The target is a peptidase inhibitor family I36 protein from Nonomuraea.

Target sequence: MNLSRSTAVALAAIAMTGPLLSTAGPAAARSASAWNCTSLSGSSDSTSDKGGRDVWAECHKGNEWVRAYFRAYKETLELEDHHGSDPNSVVAYLTVAGVGTARFEGAGLRDRSYDEGKAVSVKVCTSDSSTKVCHTQGGGRT

Starting nanobody, numbered sequentially along the chain: EVQLVESGGGVVQPGGSLRLSCVASRITSSLDPMAWYRQTPGNQRDWLATIYSNGIIFYADSVKGRFTVSRDNAKNTVYLQMNSLRPEDTALYYCRDRIHDYWGQGTLVTVSS

Predicted structure:
Amino acid sequence: MNLSRSTAVALAAIAMTGPLLSTAGPAAARSASAWNCTSLSGSSDSTSDKGGRDVWAECHKGNEWVRAYFRAYKETLELEDHHGSDPNSVVAYLTVAGVGTARFEGAGLRDRSYDEGKAVSVKVCTSDSSTKVCHTQGGGRT
Amino acid sequence: EVQLVESGGGVVQPGGSLRLSCVASRITSSLDPMAWYRQTPGNQRDWLATIYSNGIIFYADSVKGRFTVSRDNAKNTVYLQMNSLRPEDTALYYCRDRIHDYWGQGTLVTVSS
């Protein structure tokens, strides 16, 4: 189970799909590597909700950036869209352990109610388009 | 308890300049990132600029080239230098601690002839 993903990637013997999996990303995903989605993403203990953890995913390229920010206090998700060269909206996904994943489109502040102590991750995508770059950041907790 | 205090607002003629300051009490060098926003009556707060402690800076297109953000980590202070001010820059200006979600009280900038 835990090795099946690496085995599936290493299934070069399935010739028809193996090279495609290993190279499926070089044009699209690697061309989006001009976006930096790691250096400004993170998580930290909540200062206002003991035991909670905030988590944020941020991508930037030059002066453009998008962010999805989950705060454990009041369980809010804030999306910011400063990707002015692309008219499509920022998209974010909020995943809460034991609950599931919700999709949000467009800048704005949302709130949701969850049981305490659940692991949280956020995913931000630079737009709702074929050229989007996405990043998932874990380490949050309700 | 953290408090952000903006200052430096005032009345200025078009084409003029102002320098805003935002001082954080009870927070040391962990202010990262800090941002400036402004608000006119009846509207949502508009983002203007964000500055990270590592030197990365973003500006809204509406102020890029006219406004410059800077920070002094030793003083827990961020600055907004506003040049070539226009009447549409009239607003209440806020700083925000993006990690801890603290806002200041705002400082009023009025640009009028």
């Amino acid at each position: 189970m835990n090795l099946s993903r690496s085995t599936a990637v290493a299934l070069a013997a399935i010739a028809m799909t193996g090279p495609l999996l290993s190279t499926a990303g070089p044009a699209a995903a690697r061309s989006a590597s001009a976006w930096n989605c790691t250096s400004l993403s993170g998580s930290s203990d909540s200062t206002s909700d003991k035991g909670g953890r905030d988590v944020w995913a941020e991508c930037h390229k030059g002066n453009e950036w998008v962010r999805a920010y989950f705060r454990a206090y009041k369980e809010t998700l804030e999306l910011e869209d400063h990707h002015g060269s692309d008219p499509n909206s920022v998209v974010a996904y909020l995943t809460v352990a034991g609950v599931g994943t919700a999709r949000f489109e467009g800048a704005g502040l949302r709130d949701r109610s969850y049981d305490e102590g659940k692991a949280v991750s956020v995913k931000v995508c630079t737009s709702d388009s074929s050229t989007k770059v996405c990043h998932t950041q874990g380490g949050g907790r309700t | 308890e953290v408090q952000l205090v903006e200052s430096g607002g005032g009345v200025v003629q078009p084409g003029g300049s102002l320098r805003l300051s935002c001082v954080a009490s009870r927070i040391t060098s962990s202010l990262d990132p800090m941002a400036w926003y402004r608000q006119t009556p009846g509207n949502q707060r508009d983002w203007l600029a964000t500055i990270y402690s590592n030197g990365i800076i973003f500006y809204a297109d509406s102020v890029k080239g006219r406004f410059t953000v800077s920070r002094d980590n030793a003083k827990n202070t961020v600055y907004l230098q506003m040049n070539s001010l226009r009447p549409e820059d009239t607003a209440l200006y806020y700083c925000r601690d993006r990690i801890h979600d603290y806002w200041g009280q705002g400082t009023l900038v009025t640009v009028s002839s």

All structures and effects described here are computed predictions, and none rests on a binding measurement.

The first mutant is F58→L + Y102→W. In the binder's CDR2, F58 lies against target L40, H60, N63 and W65, while Y102 in CDR3 only grazes target T47. Predicted affinity falls, and the starting design remains the baseline. The mutant cannot be placed reliably on the target. Leucine may cover the patch less fully than a flat ring, though the bulkier tryptophan could also be responsible.

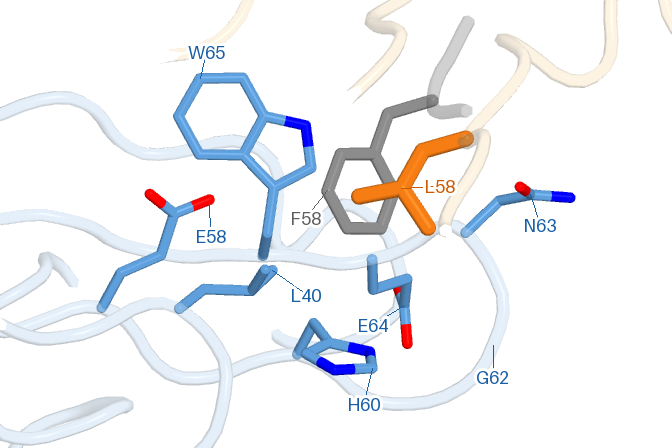
F58→L beside target L40, H60, N63 and W65, with the old side chain gray, the new one orange and target residues blue. Dashes in these pictures mark polar contacts in a single prediction; a bond that most other predictions lack is treated as absent in the text.

Next comes P33→S + R96→N. Binder P33 in CDR1 brushes target R67, and R96 in CDR3 forms a salt bridge with target E78 while sitting near the like-charged target R71. The pair lowers predicted affinity and leaves the binding geometry uncertain. Losing the salt bridge plausibly costs more than relieving the repulsion gains, and removing proline may also loosen CDR1.

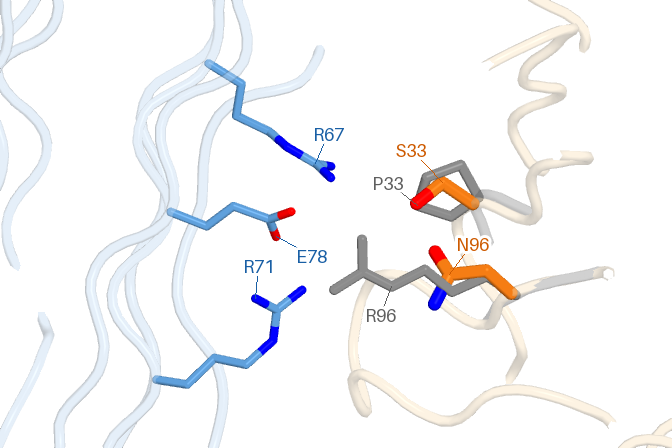
P33→S + R96→N with target R67, R71 and E78.

Y52→Q + R96→H alters the same arginine along with binder Y52, a CDR2 residue that rests on target L40 and hydrogen-bonds to target E58. Again predicted affinity falls, with no dependable complex to inspect. Glutamine lacks the ring, and a mostly neutral histidine is a poor salt-bridge partner, so either mutation could explain the loss.

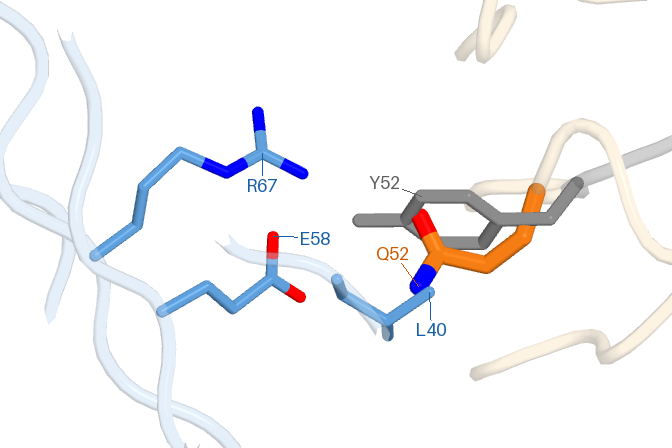
Y52→Q laid onto the baseline pose, near target L40, E58 and R67.

In T50→S + I99→T, the original CDR2 threonine lightly touches target W65. The CDR3 isoleucine leans on target W56 and makes a backbone hydrogen bond to target Y69. Predicted affinity rises, and both mutations enter the baseline. S50 keeps its light contact, while T99 only skims target Y69 and R71. Binder R98 now settles against target W56 and Y69, leaving the like-charged target R67 and giving up a salt bridge to target E80. Binder H100 loses contact with target T47. The benefit may come from this CDR3 rearrangement, but neither mutation can be credited alone.

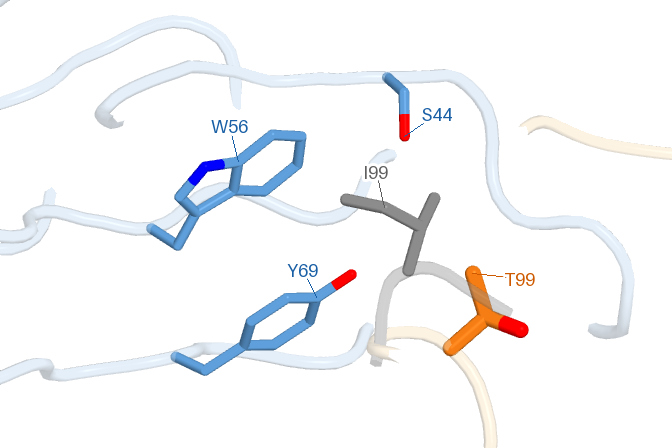
I99→T with target S44, W56 and Y69.

Y52→F + Y59→W removes the hydroxyl that binder Y52 offers target E58 and enlarges binder Y59, which has a backbone hydrogen bond to target N63. Predicted affinity falls steeply, and no convincing binding mode emerges. The lost bond to the carboxylate is a reasonable suspect, although tryptophan may also fit poorly.

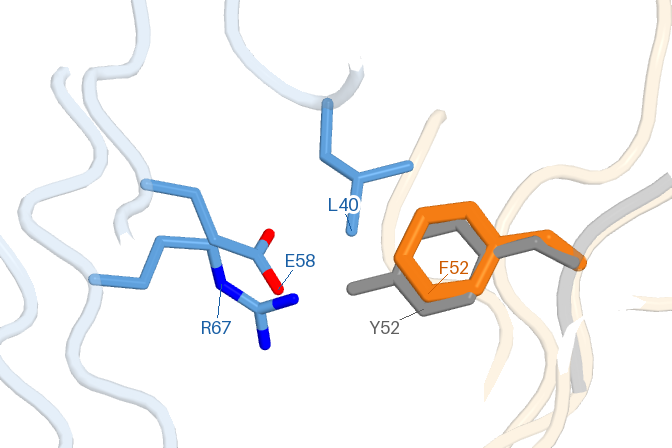
Y52→F superimposed on the baseline pose, with target L40, E58 and R67.

The single mutation F58→V replaces the binder ring that spans target L40, H60, N63 and W65. The result is a large fall in predicted affinity, attributable to this position alone. The new contacts are unresolved, but a short, branched valine probably cannot reach across the same surface.

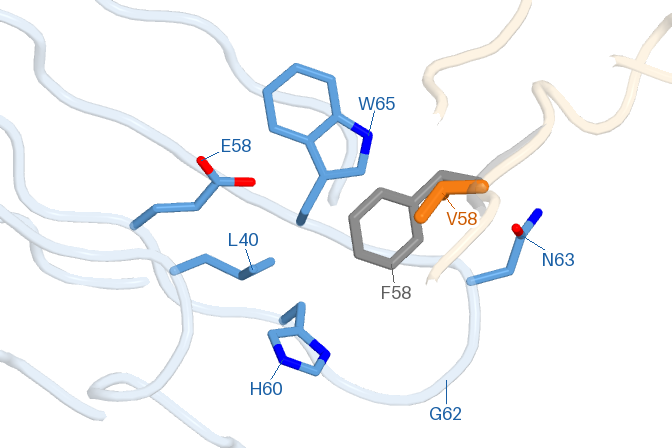
F58→V laid onto the baseline pose, among target L40, H60, N63 and W65.

Y59→E + R98→L changes the binder tyrosine linked by a backbone hydrogen bond to target N63, and the arginine that lies on target W56 and Y69 with a backbone bond to target R71. Predicted affinity falls sharply, and the nanobody's placement becomes doubtful. A new negative charge at 59 may be unwelcome, or leucine may support the CDR3 loop poorly; the two effects cannot be separated.

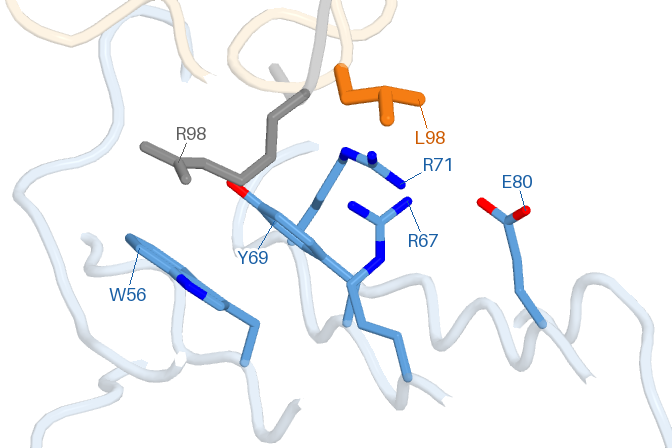
R98→L with target W56, R67, Y69, R71 and E80.

S50→M + F58→K alters two binder residues near target W65. The serine scarcely reaches it, whereas the phenylalanine presses against it and against target L40, H60 and N63. Predicted affinity falls far below the baseline, without a trustworthy pose. Lysine puts a flexible, charged chain where a nonpolar ring sat, and methionine may add crowding.

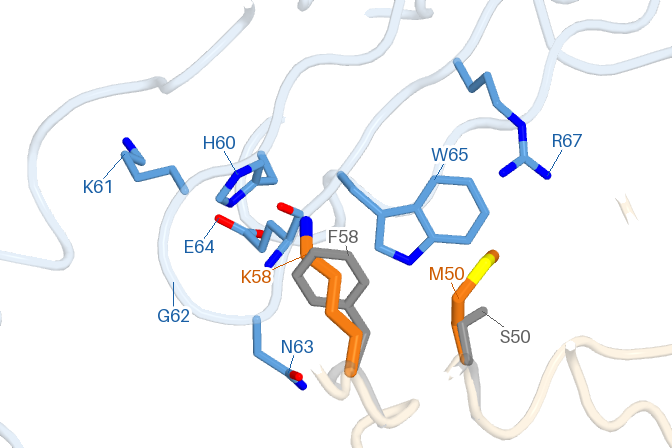
S50→M + F58→K overlaid on the baseline pose, near target H60, N63, W65 and R67.

S29→A + F58→Y trims a CDR1 serine in glancing contact with target T47 and adds a hydroxyl to the binder ring on target L40, H60, N63 and W65. Conservative as both mutations look, predicted affinity falls heavily. No clear complex is available to explain why. The patch may have no room for a hydroxyl, though a contribution from A29 cannot be excluded.

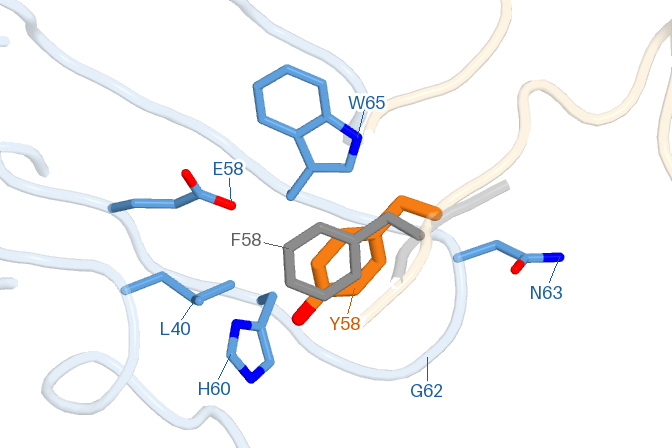
F58→Y with target L40, E58, H60, N63 and W65.

Y59→I + D101→L replaces the binder tyrosine with the backbone bond to target N63 and a CDR3 aspartate that sits against target R71. Predicted affinity rises, making this mutant the baseline. I59 retains the backbone bond, which evidently does not require tyrosine. L101 keeps contact with target R71 and extends to Y73, K74, T76 and L109, while binder framework residue Y37 comes to rest on target E80. Leucine probably suits the ring, methyl groups and long side-chain stems around it, although its effect is not isolated from that of I59.

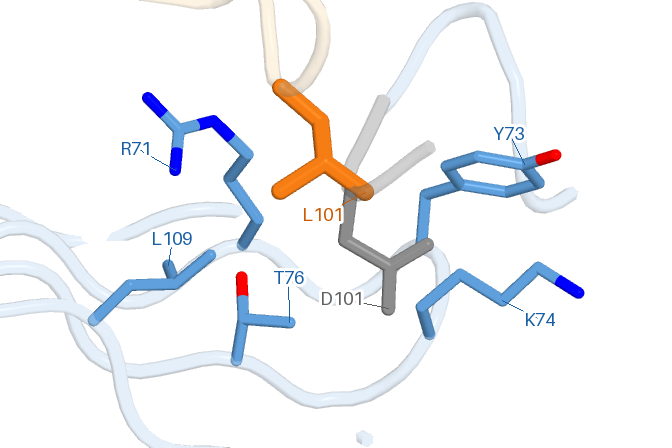
D101→L with target R71, Y73, K74, T76 and L109.

Y52→F + I59→L again removes the binder hydroxyl directed at target E58, this time with an isomer swap at the residue bonded to target N63. A steep fall in predicted affinity follows, and the docking is unreliable. Both mutants containing F52 fare badly, which strengthens the case for the hydroxyl, but both also change position 59.

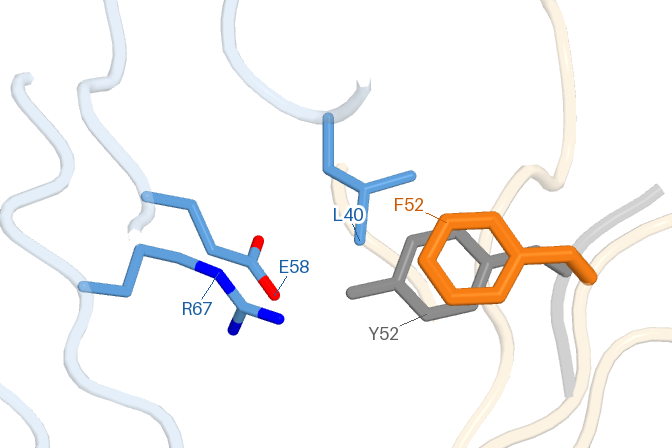
Y52→F placed on the baseline pose, beside target L40, E58 and R67.

Y52→D + F58→P replaces both binder rings on target L40. Y52 also bonds to target E58, and F58 in this baseline also meets target H60 and W65. Predicted affinity falls greatly, with no settled arrangement of the chains. Beyond the lost packing, aspartate could repel target E58, and proline could distort the binder's backbone.

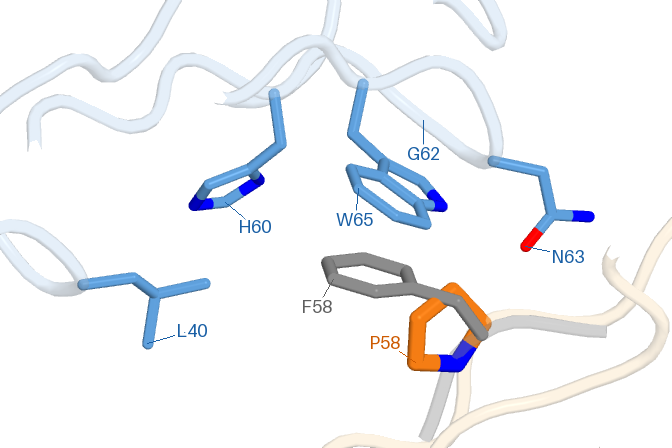
F58→P overlaid on the baseline pose, with target L40, H60, N63 and W65.

Y52→P changes only the binder tyrosine that contacts target L40 and E58. On its own it makes predicted affinity fall sharply and leaves the interface undefined. Position 52 therefore matters, but proline removes the ring and hydroxyl while also constraining the backbone, so the cause remains open.

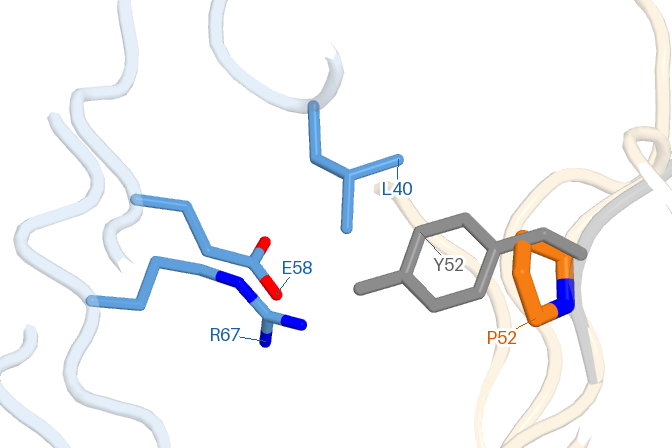
Y52→P laid onto the baseline pose, near target L40, E58 and R67.

R98→P puts proline into CDR3. In the current baseline, binder R98 lies against target W56, Y69 and the like-charged R67, with a salt bridge to target E58 and a backbone hydrogen bond to target R71. Predicted affinity rises, and P98 joins the baseline. The pose shifts: proline gives up target W56 and E58 but keeps the other packing and the backbone bond, and binder F58 regains target N63. Removing a positive charge beside target R67 may help. Since the mutant with neutral L98 fares badly, albeit alongside E59, proline's compact shape or stiffening of the loop may matter too.

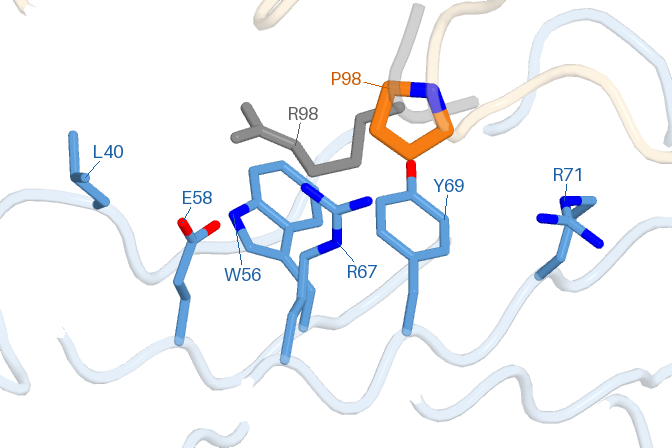
R98→P with target W56, E58, R67, Y69 and R71.

L31→N substitutes a polar side chain at a binder CDR1 position with no persistent target contact. Predicted affinity is essentially unchanged, and the baseline keeps L31. Although the pose shifts, N31 also finds no lasting partner, which probably explains the indifference.

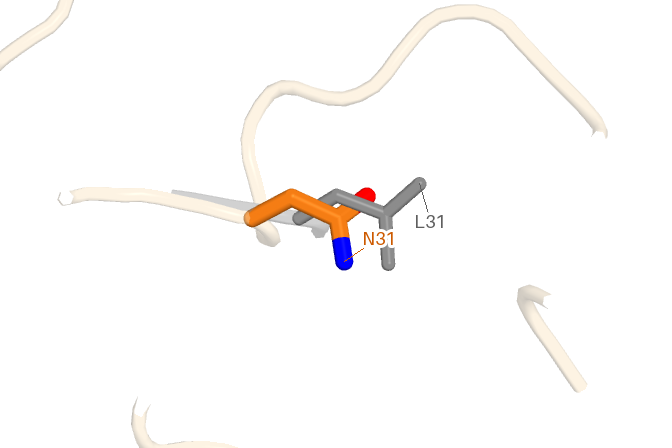
L31→N, with no target residue near enough to be drawn.

The best design overall carries T50→S + Y59→I + R98→P + I99→T + D101→L. Its predicted affinity is far above that of the start, and its interface is modelled with confidence.

Final sequence: EVQLVESGGGVVQPGGSLRLSCVASRITSSLDPMAWYRQTPGNQRDWLASIYSNGIIFIADSVKGRFTVSRDNAKNTVYLQMNSLRPEDTALYYCRDPTHLYWGQGTLVTVSS

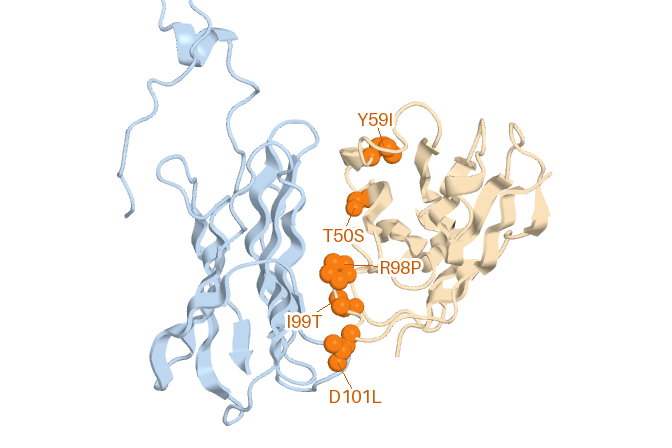
The final complex, with the target pale blue, the binder pale orange and side chains that differ from the start as orange spheres.

Against this target, the predictions favor a binder with two particular aromatic residues in CDR2. Tyrosine at 52 covers target L40 and hydrogen-bonds to target E58, while phenylalanine at 58 spans target L40, H60, N63 and W65. Every mutant that changes either loses predicted affinity, even when the replacement is another aromatic. Binder I56 adds packing on target L40, and isoleucine at 59 preserves the backbone bond to target N63. The framework also takes part, with W47 on target W65 and H82, and Y37 hydrogen-bonded to target E80, though neither is tested by mutation.

In CDR3, the favored combination is an arginine at 96 paired with target E78, a compact, uncharged proline at 98 against target R67 and Y69, and a hydrophobic leucine at 101 among target R71, Y73, K74, T76 and L109. Small polar residues at binder positions 50 and 99 are favored as a pair. The predictions argue most directly against valine at 58 and proline at 52. With less certainty, because the evidence comes from double mutants, they also discourage removing the hydroxyl at 52, adding one at 58, introducing charge at 52, 58 or 59, and surrendering the salt bridge at 96.